Target, a Pseudomonas protein-glutamate methylesterase (possibly a single domain): MVVIGTSSGGLVALREMFGAMPEDFNAPIAITMHIGDRSLLPELLSTASPFPARFAKEGDLLIPGAVLIAPPGSHLLIGNGVVHLGHGAKENYCRPAIDPMFRSAAFSYRERAIAVLLTGELDDGTVGAQAVKSCGGVVVVQDPAEAESPSMPRSALDFFQVDHCLKLRAISPQLSELIRTSSERPNKNVS

Starting nanobody: QVQLQESGGGLVQAGGSLRLSCAASGRTFSIRLVGWFRQAPGKEREFVATVLWKSGITVYADFVKGRFTLSRDNAKNMVYLQMNSLKPEDTAVYYCGAGVGPFAGITEEFYDYWGQGTQVTVSS

Computed backbone of the complex, before any changes:
Amino acid sequence: MVVIGTSSGGLVALREMFGAMPEDFNAPIAITMHIGDRSLLPELLSTASPFPARFAKEGDLLIPGAVLIAPPGSHLLIGNGVVHLGHGAKENYCRPAIDPMFRSAAFSYRERAIAVLLTGELDDGTVGAQAVKSCGGVVVVQDPAEAESPSMPRSALDFFQVDHCLKLRAISPQLSELIRTSSERPNKNVS
Amino acid sequence: QVQLQESGGGLVQAGGSLRLSCAASGRTFSIRLVGWFRQAPGKEREFVATVLWKSGITVYADFVKGRFTLSRDNAKNMVYLQMNSLKPEDTAVYYCGAGVGPFAGITEEFYDYWGQGTQVTVSS
């Protein structure tokens, strides 16, 4: 499973990453981007993605061939392959926030979780990405030298040893390779 | 455009077993998932289990706790719900639902077509 966090500069970064993504990409994708009330993020990603994208709903299943986006005002939480929308307190002054999504993916997917941090301000996603790595997952960050807002990927690099620090154009190929090596894993039960 | 027919309901004693069947017909190539819901009198329809049509991945509600097993027969367009260790609180009308389109989920809104339902009654 791939979980992606971003903020400032995130739309352009996501569109570029999805434009390089193969049509046979075989993993669920969930995104948290710091967004306002009237975001067109799903529509704008759908035009660049090989897969349909929309705001997540309570009870959505995390499956290959669809992109689920944390909706305004709710955290996207992951439990046993199912989306739960969290309406609790803001984390890192945000709702949606990246850390709750990454943390829930870490516990649910363990070594099968891949966290990606792209361009963004401040440090949301750093602690959650560390949780992904601590649970056996993989962490990929965008090279801060190219990021529109380098703080978010740099915060993770300063906080712990990430697995990959890549230029944006190299991220989708790396994700494809990581998914191919993990696709041989057995079925999971989801409740 | 998709028709669903449930069968296999009935009366059984607590601790017993039943096997529910759902037969899909019509434009079955469009099916993304097939799932089971149940509705007790005076209650809302609640999720039981679902299977993704192509991959065969199954998802179960927490209350089943390994008592129910969902399986499919692609050649016959059939989905089966094996229900073991039945309890009186499992008494309900069981509905088969099919969802089409690119998204899948465990709430009613993900299912576009429904069968008529089959009654399951578990006596103590």
């Amino acid at each position: 499973m791939v979980v992606i966090g971003t903020s400032s500069g995130g739309l352009v970064a996501l569109r570029e990453m999805f434009g390089a993504m193969p049509e046979d990409f075989n993993a669920p994708i969930a995104i948290t981007m710091h967004i306002g009330d009237r975001s067109l993020l799903p529509e704008l990603l759908s035009t660049a993605s090989p897969f349909p994208a929309r705001f997540a709903k309570e009870g959505d299943l995390l499956i290959p061939g669809a992109v689920l986006i944390a909706p305004p005002g709710s955290h996207l939480l992951i439990g046993n392959g199912v989306v739960h929308l969290g309406h609790g307190a803001k984390e890192n002054y945000c709702r949606p926030a990246i850390d709750p999504m990454f943390r829930s993916a870490a516990f649910s997917y363990r070594e099968r979780a891949i966290a990606v941090l792209l361009t963004g301000e401040l440090d949301d996603g750093t602690v959650g990405a560390q949780a992904v790595k601590s649970c056996g997952g993989v962490v990929v960050v965008q090279d801060p030298a190219e990021a529109e807002s380098p703080s978010m990927p740099r915060s993770a690099l300063d906080f712990f040893q990430v697995d990959h620090c890549l230029k944006l154009r190299a991220i989708s190929p790396q994700l494809s390779e990581l998914i191919r090596t993990s696709s041989e894993r057995p079925n999971k039960n989801v409740s | 455009q998709v028709q669903l027919q449930e069968s296999g309901g009935g009366l059984v004693q607590a601790g017993g077993s039943l096997r529910l069947s759902c037969a899909a017909s019509g434009r079955t190539f469009s099916i993304r998932l097939v799932g089971w819901f149940r509705q007790a009198p005076g209650k809302e329809r609640e999720f039981v289990a679902t299977v993704l049509w192509k991959s065969g991945i199954t998802v179960y509600a927490d209350f089943v706790k390994g008592r129910f097993t969902l399986s499919r027969d692609n050649a016959k367009n059939m989905v089966y719900l094996q229900m073991n260790s039945l309890k009186p609180e499992d008494t309900a009308v069981y509905y088969c639902g099919a969802g089409v389109g690119p998204f899948a989920g465990i709430t009613e809104e993900f299912y576009d077509y429904w069968g008529q339902g089959t009654q399951v009654t578990v006596s103590s």

The site comprised mainly target residues 52 to 68, a stretch of loop and strand, together with V82. Nanobody residues are numbered sequentially, not by an antibody scheme. The starting design reached the site chiefly through CDR3, with further contacts from R32 in CDR1 and from L52 and V59 in CDR2. Nothing was measured, and every structure and effect described here was computed.

The first candidate carried F103L in CDR3, and predicted affinity fell steeply. The phenylalanine had rested against target P52, R54, A66 and L68, whereas the leucine variant could not be placed reliably on the target. Leucine is hydrophobic too, but probably lacked the broad, flat surface needed to span this patch.

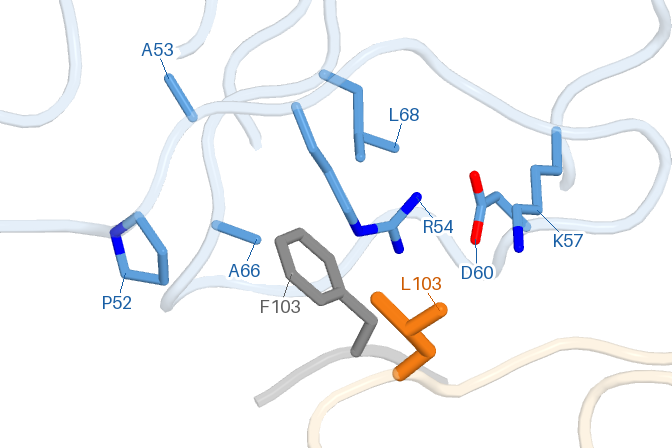
F103L near target P52, R54, A66 and L68, with the old side chain in gray, the new in orange and target residues in blue. Only one of the repeated predictions is pictured each time, with dashes for its possible hydrogen bonds; the description keeps to bonds found in a majority of the models.

Together, F103M and G105L were predicted to diminish binding greatly, and the binding mode became uncertain. A flexible chain replaced the ring at 103, while a bulky one replaced a glycine that had only grazed target G59, D60 and L61. Either could have been responsible.

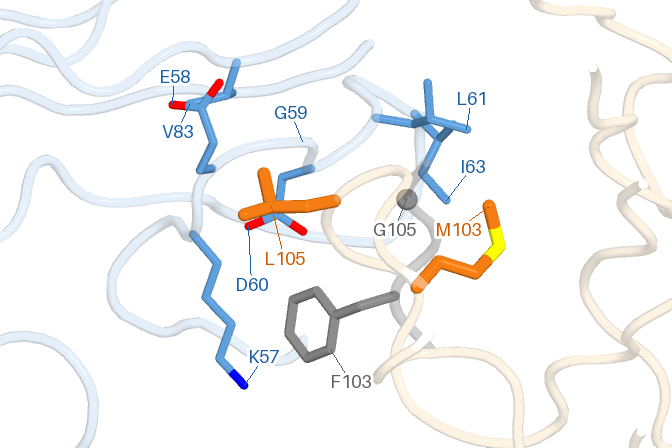
F103M and G105L, overlaid on the earlier pose, near target G59, D60 and L61.

With R32N and G105F, predicted affinity also dropped sharply. Binder R32 had donated a hydrogen bond to the backbone of target P64, which the shorter asparagine might not reach, and phenylalanine added a large ring beside the target loop. No dependable complex emerged to distinguish these effects.

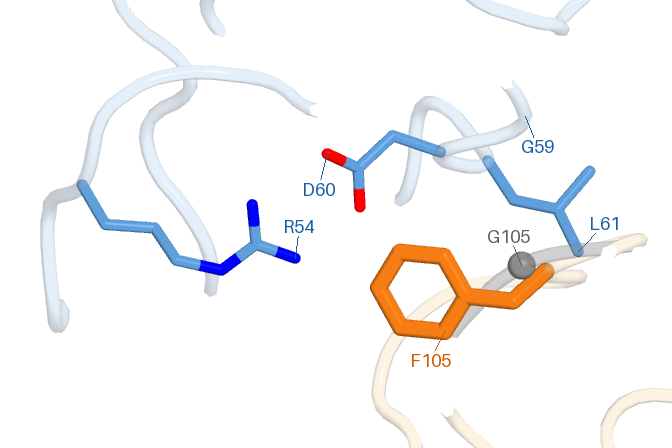
G105F, overlaid on the earlier pose, near target G59, D60 and L61.

The CDR2 mutation T50V lowered predicted affinity. The threonine had made only marginal contact with target L61, and the variant had no well-defined pose. Valine exchanges a hydroxyl for a methyl, so the hydroxyl may have supported the nanobody's own structure, but the contacts did not explain the loss.

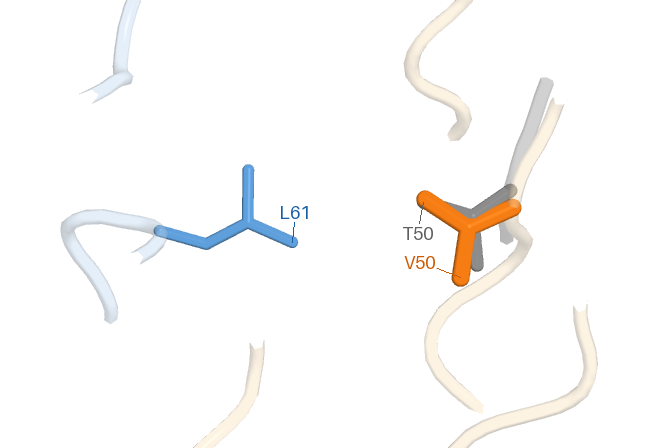
T50V beside target L61.

Pairing A104L with G105D brought a large fall in predicted affinity. Binder A104 had lain against target L61 and shared a backbone hydrogen bond with it, whereas the variant's placement was uncertain. Leucine may have crowded that close approach, or the new aspartate may have been repelled by target D60.

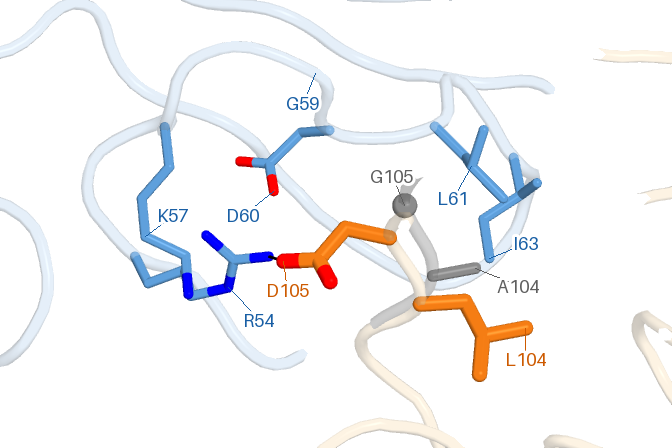
A104L and G105D near target G59, D60 and L61.

F103Y was predicted to diminish binding severely. Although the ring that had covered target P52, R54, A66 and L68 was retained, no reliable pose was found. The added hydroxyl was plausibly hard to accommodate in a largely nonpolar patch.

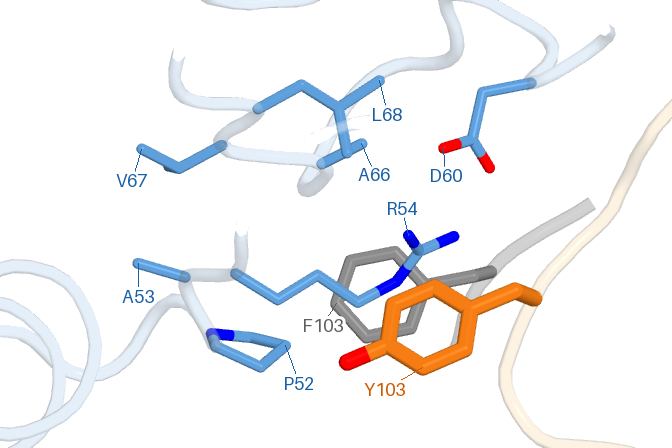
F103Y among target P52, R54, A66 and L68.

Predicted affinity fell a long way for the candidate combining R32D and F103V, which had no credible docking arrangement. Aspartate could not supply the arginine's hydrogen bond to the target P64 backbone, and valine offered much less packing surface than phenylalanine. Their separate costs were unknown.

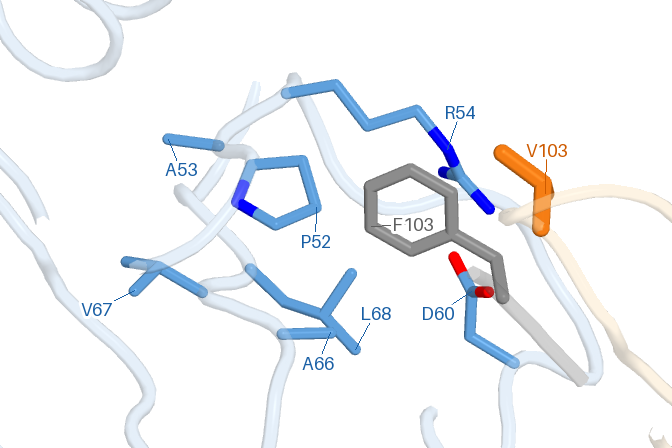
F103V, overlaid on the earlier pose, near target P52, R54, A66 and L68.

E109Y, in CDR3, left predicted affinity essentially unchanged and was not kept. The glutamate had scarcely met target K57, whereas the tyrosine packed against it. The new contact may simply have offset the loss of a favorable charge near the lysine.

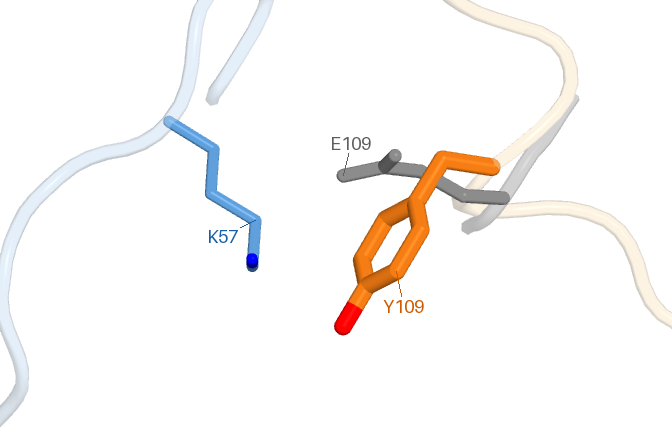
E109Y beside target K57.

On its own, G105I was predicted to diminish binding drastically. Glycine had skirted target G59, D60 and L61, but with isoleucine the complex was poorly determined. A branched, nonpolar side chain probably suited neither the local backbone shape nor the polar groups of this target loop.

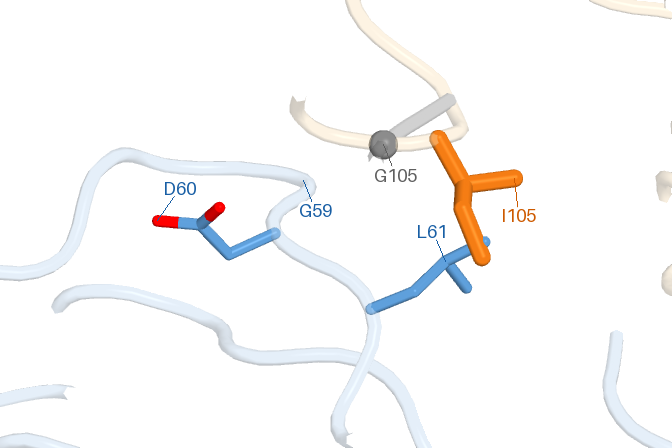
G105I, overlaid on the earlier pose, near target G59, D60 and L61.

The combination of F103Y and F110I sent predicted affinity far down, with no trustworthy pose. Binder F110 had leaned on target G59 and D60, and isoleucine removed that ring. Because F103Y alone had already been very costly, little could be concluded about position 110.

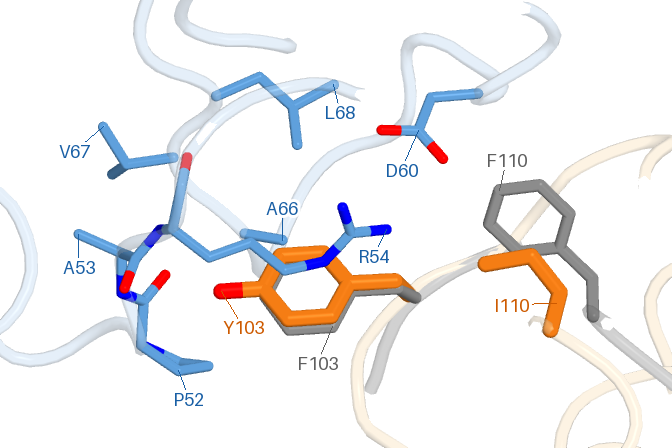
F103Y and F110I, with target P52, R54, D60, A66 and L68.

With P102M and G105N, both in CDR3, predicted affinity rose, and this candidate became the running best. Methionine maintained the proline's packing on target P52. Unlike the glycine, N105 pressed against target G59 and D60 and formed hydrogen bonds to D60 and the E58 backbone, while binder F110 lost its contacts with G59 and D60. A neutral amide seemed well matched to this acidic loop, although neither mutation was tested alone.

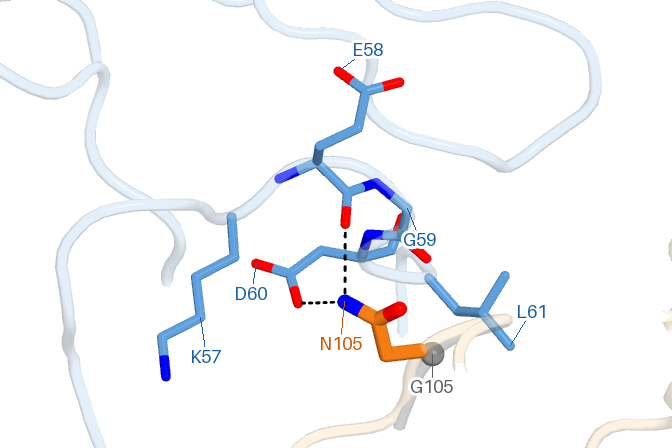
G105N beside target E58, G59 and D60.

Adding L33Q in CDR1 was predicted to boost binding, and it was carried forward. Both leucine and glutamine only brushed target L61, so the contacts did not account for the gain. An indirect effect on the nanobody's loops was possible.

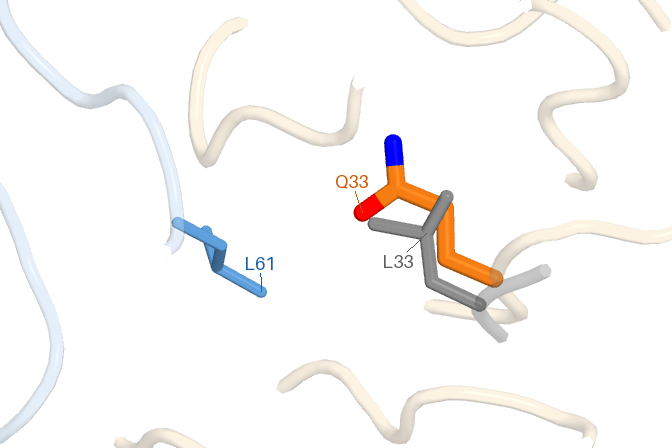
L33Q beside target L61.

F103W raised predicted affinity and joined the running best. Tryptophan met the same target residues that phenylalanine did by this stage: P52, A53, R54, A66 and L68. Its larger ring system probably covered them more fully, without the protruding hydroxyl of tyrosine, although tyrosine had been tried only in the starting background.

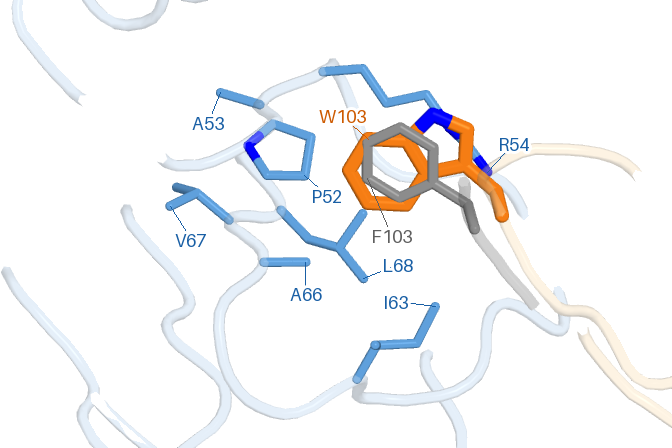
F103W among target P52, A53, R54, A66 and L68.

For I57L in CDR2, predicted affinity held about level, and isoleucine was retained. The isoleucine had packed on target P64, whereas leucine made only glancing contact with target L62. The P64 contact therefore appeared to contribute little.

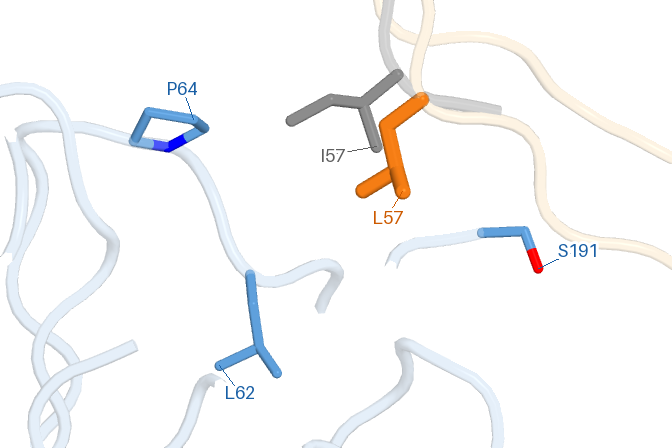
I57L near target L62 and P64.

A104R caused a steep decline in predicted affinity. Arginine preserved the backbone hydrogen bond and packing with target L61 and also reached I63, while binder F110 gained contact with target K57. However, binder T50 lost the packing it had by then acquired on L61, and binder I57 left P64. A long, charged side chain between hydrophobic residues probably unsettled the surrounding fit.

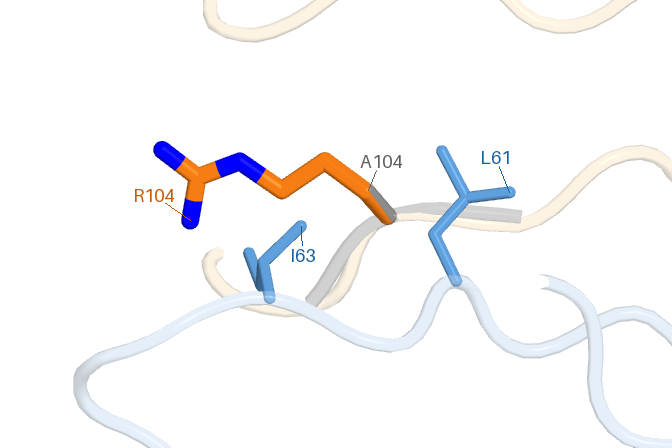
A104R near target L61 and I63.

W103L was predicted to diminish binding greatly. Of the patch that tryptophan had covered, leucine touched only target R54. The nanobody shifted, separating its M102 from target P52 and its I57 from target P64. As with F103L, this suggested that a large ring here anchored the whole interface.

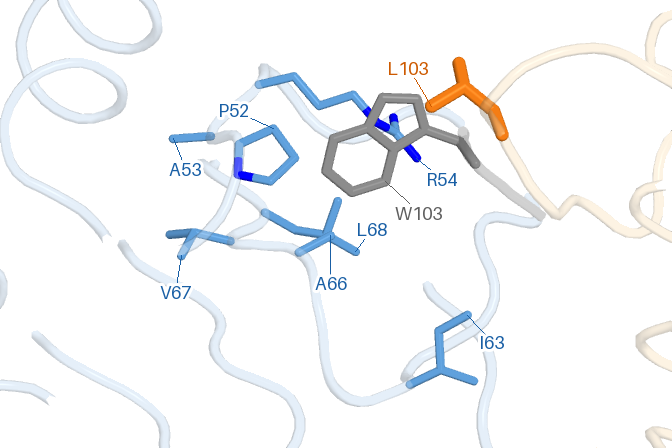
W103L near target P52, A53, R54, A66 and L68.

The best design overall carried L33Q, P102M, F103W and G105N. Its predicted affinity was far above that of the start, and its interface was modelled with confidence.

Final nanobody: QVQLQESGGGLVQAGGSLRLSCAASGRTFSIRQVGWFRQAPGKEREFVATVLWKSGITVYADFVKGRFTLSRDNAKNMVYLQMNSLKPEDTAVYYCGAGVGMWANITEEFYDYWGQGTQVTVSS

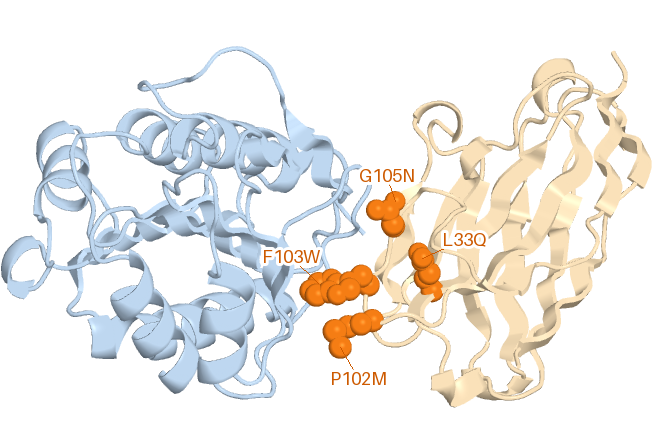
The whole final complex, with the target in pale blue, the nanobody in pale orange and side chains differing from the start as orange spheres.

For this target, the predictions favored an interface built on binder residues 102 to 106. Position 103 called for a large aromatic side chain over target P52, A53, R54, A66 and L68, with tryptophan preferred to phenylalanine. Alanine suited position 104, which, like I106, formed a backbone hydrogen bond to the target loop, at L61 and G59 respectively. Asparagine at 105, bonded to target E58 and D60, was favored in combination with methionine at 102. In CDR2, T50, L52 and V59 supplied packing around target L61, I63 and V82, and in CDR1 glutamine was preferred to leucine at 33 for unclear reasons. Positions 57 and 109 tolerated the substitutions tried.

The predictions argued against leucine or tyrosine at 103, arginine at 104, isoleucine at 105 and valine at 50. Methionine or valine at 103, leucine at 104, and leucine, phenylalanine or aspartate at 105 were also disfavored, though only in paired mutations.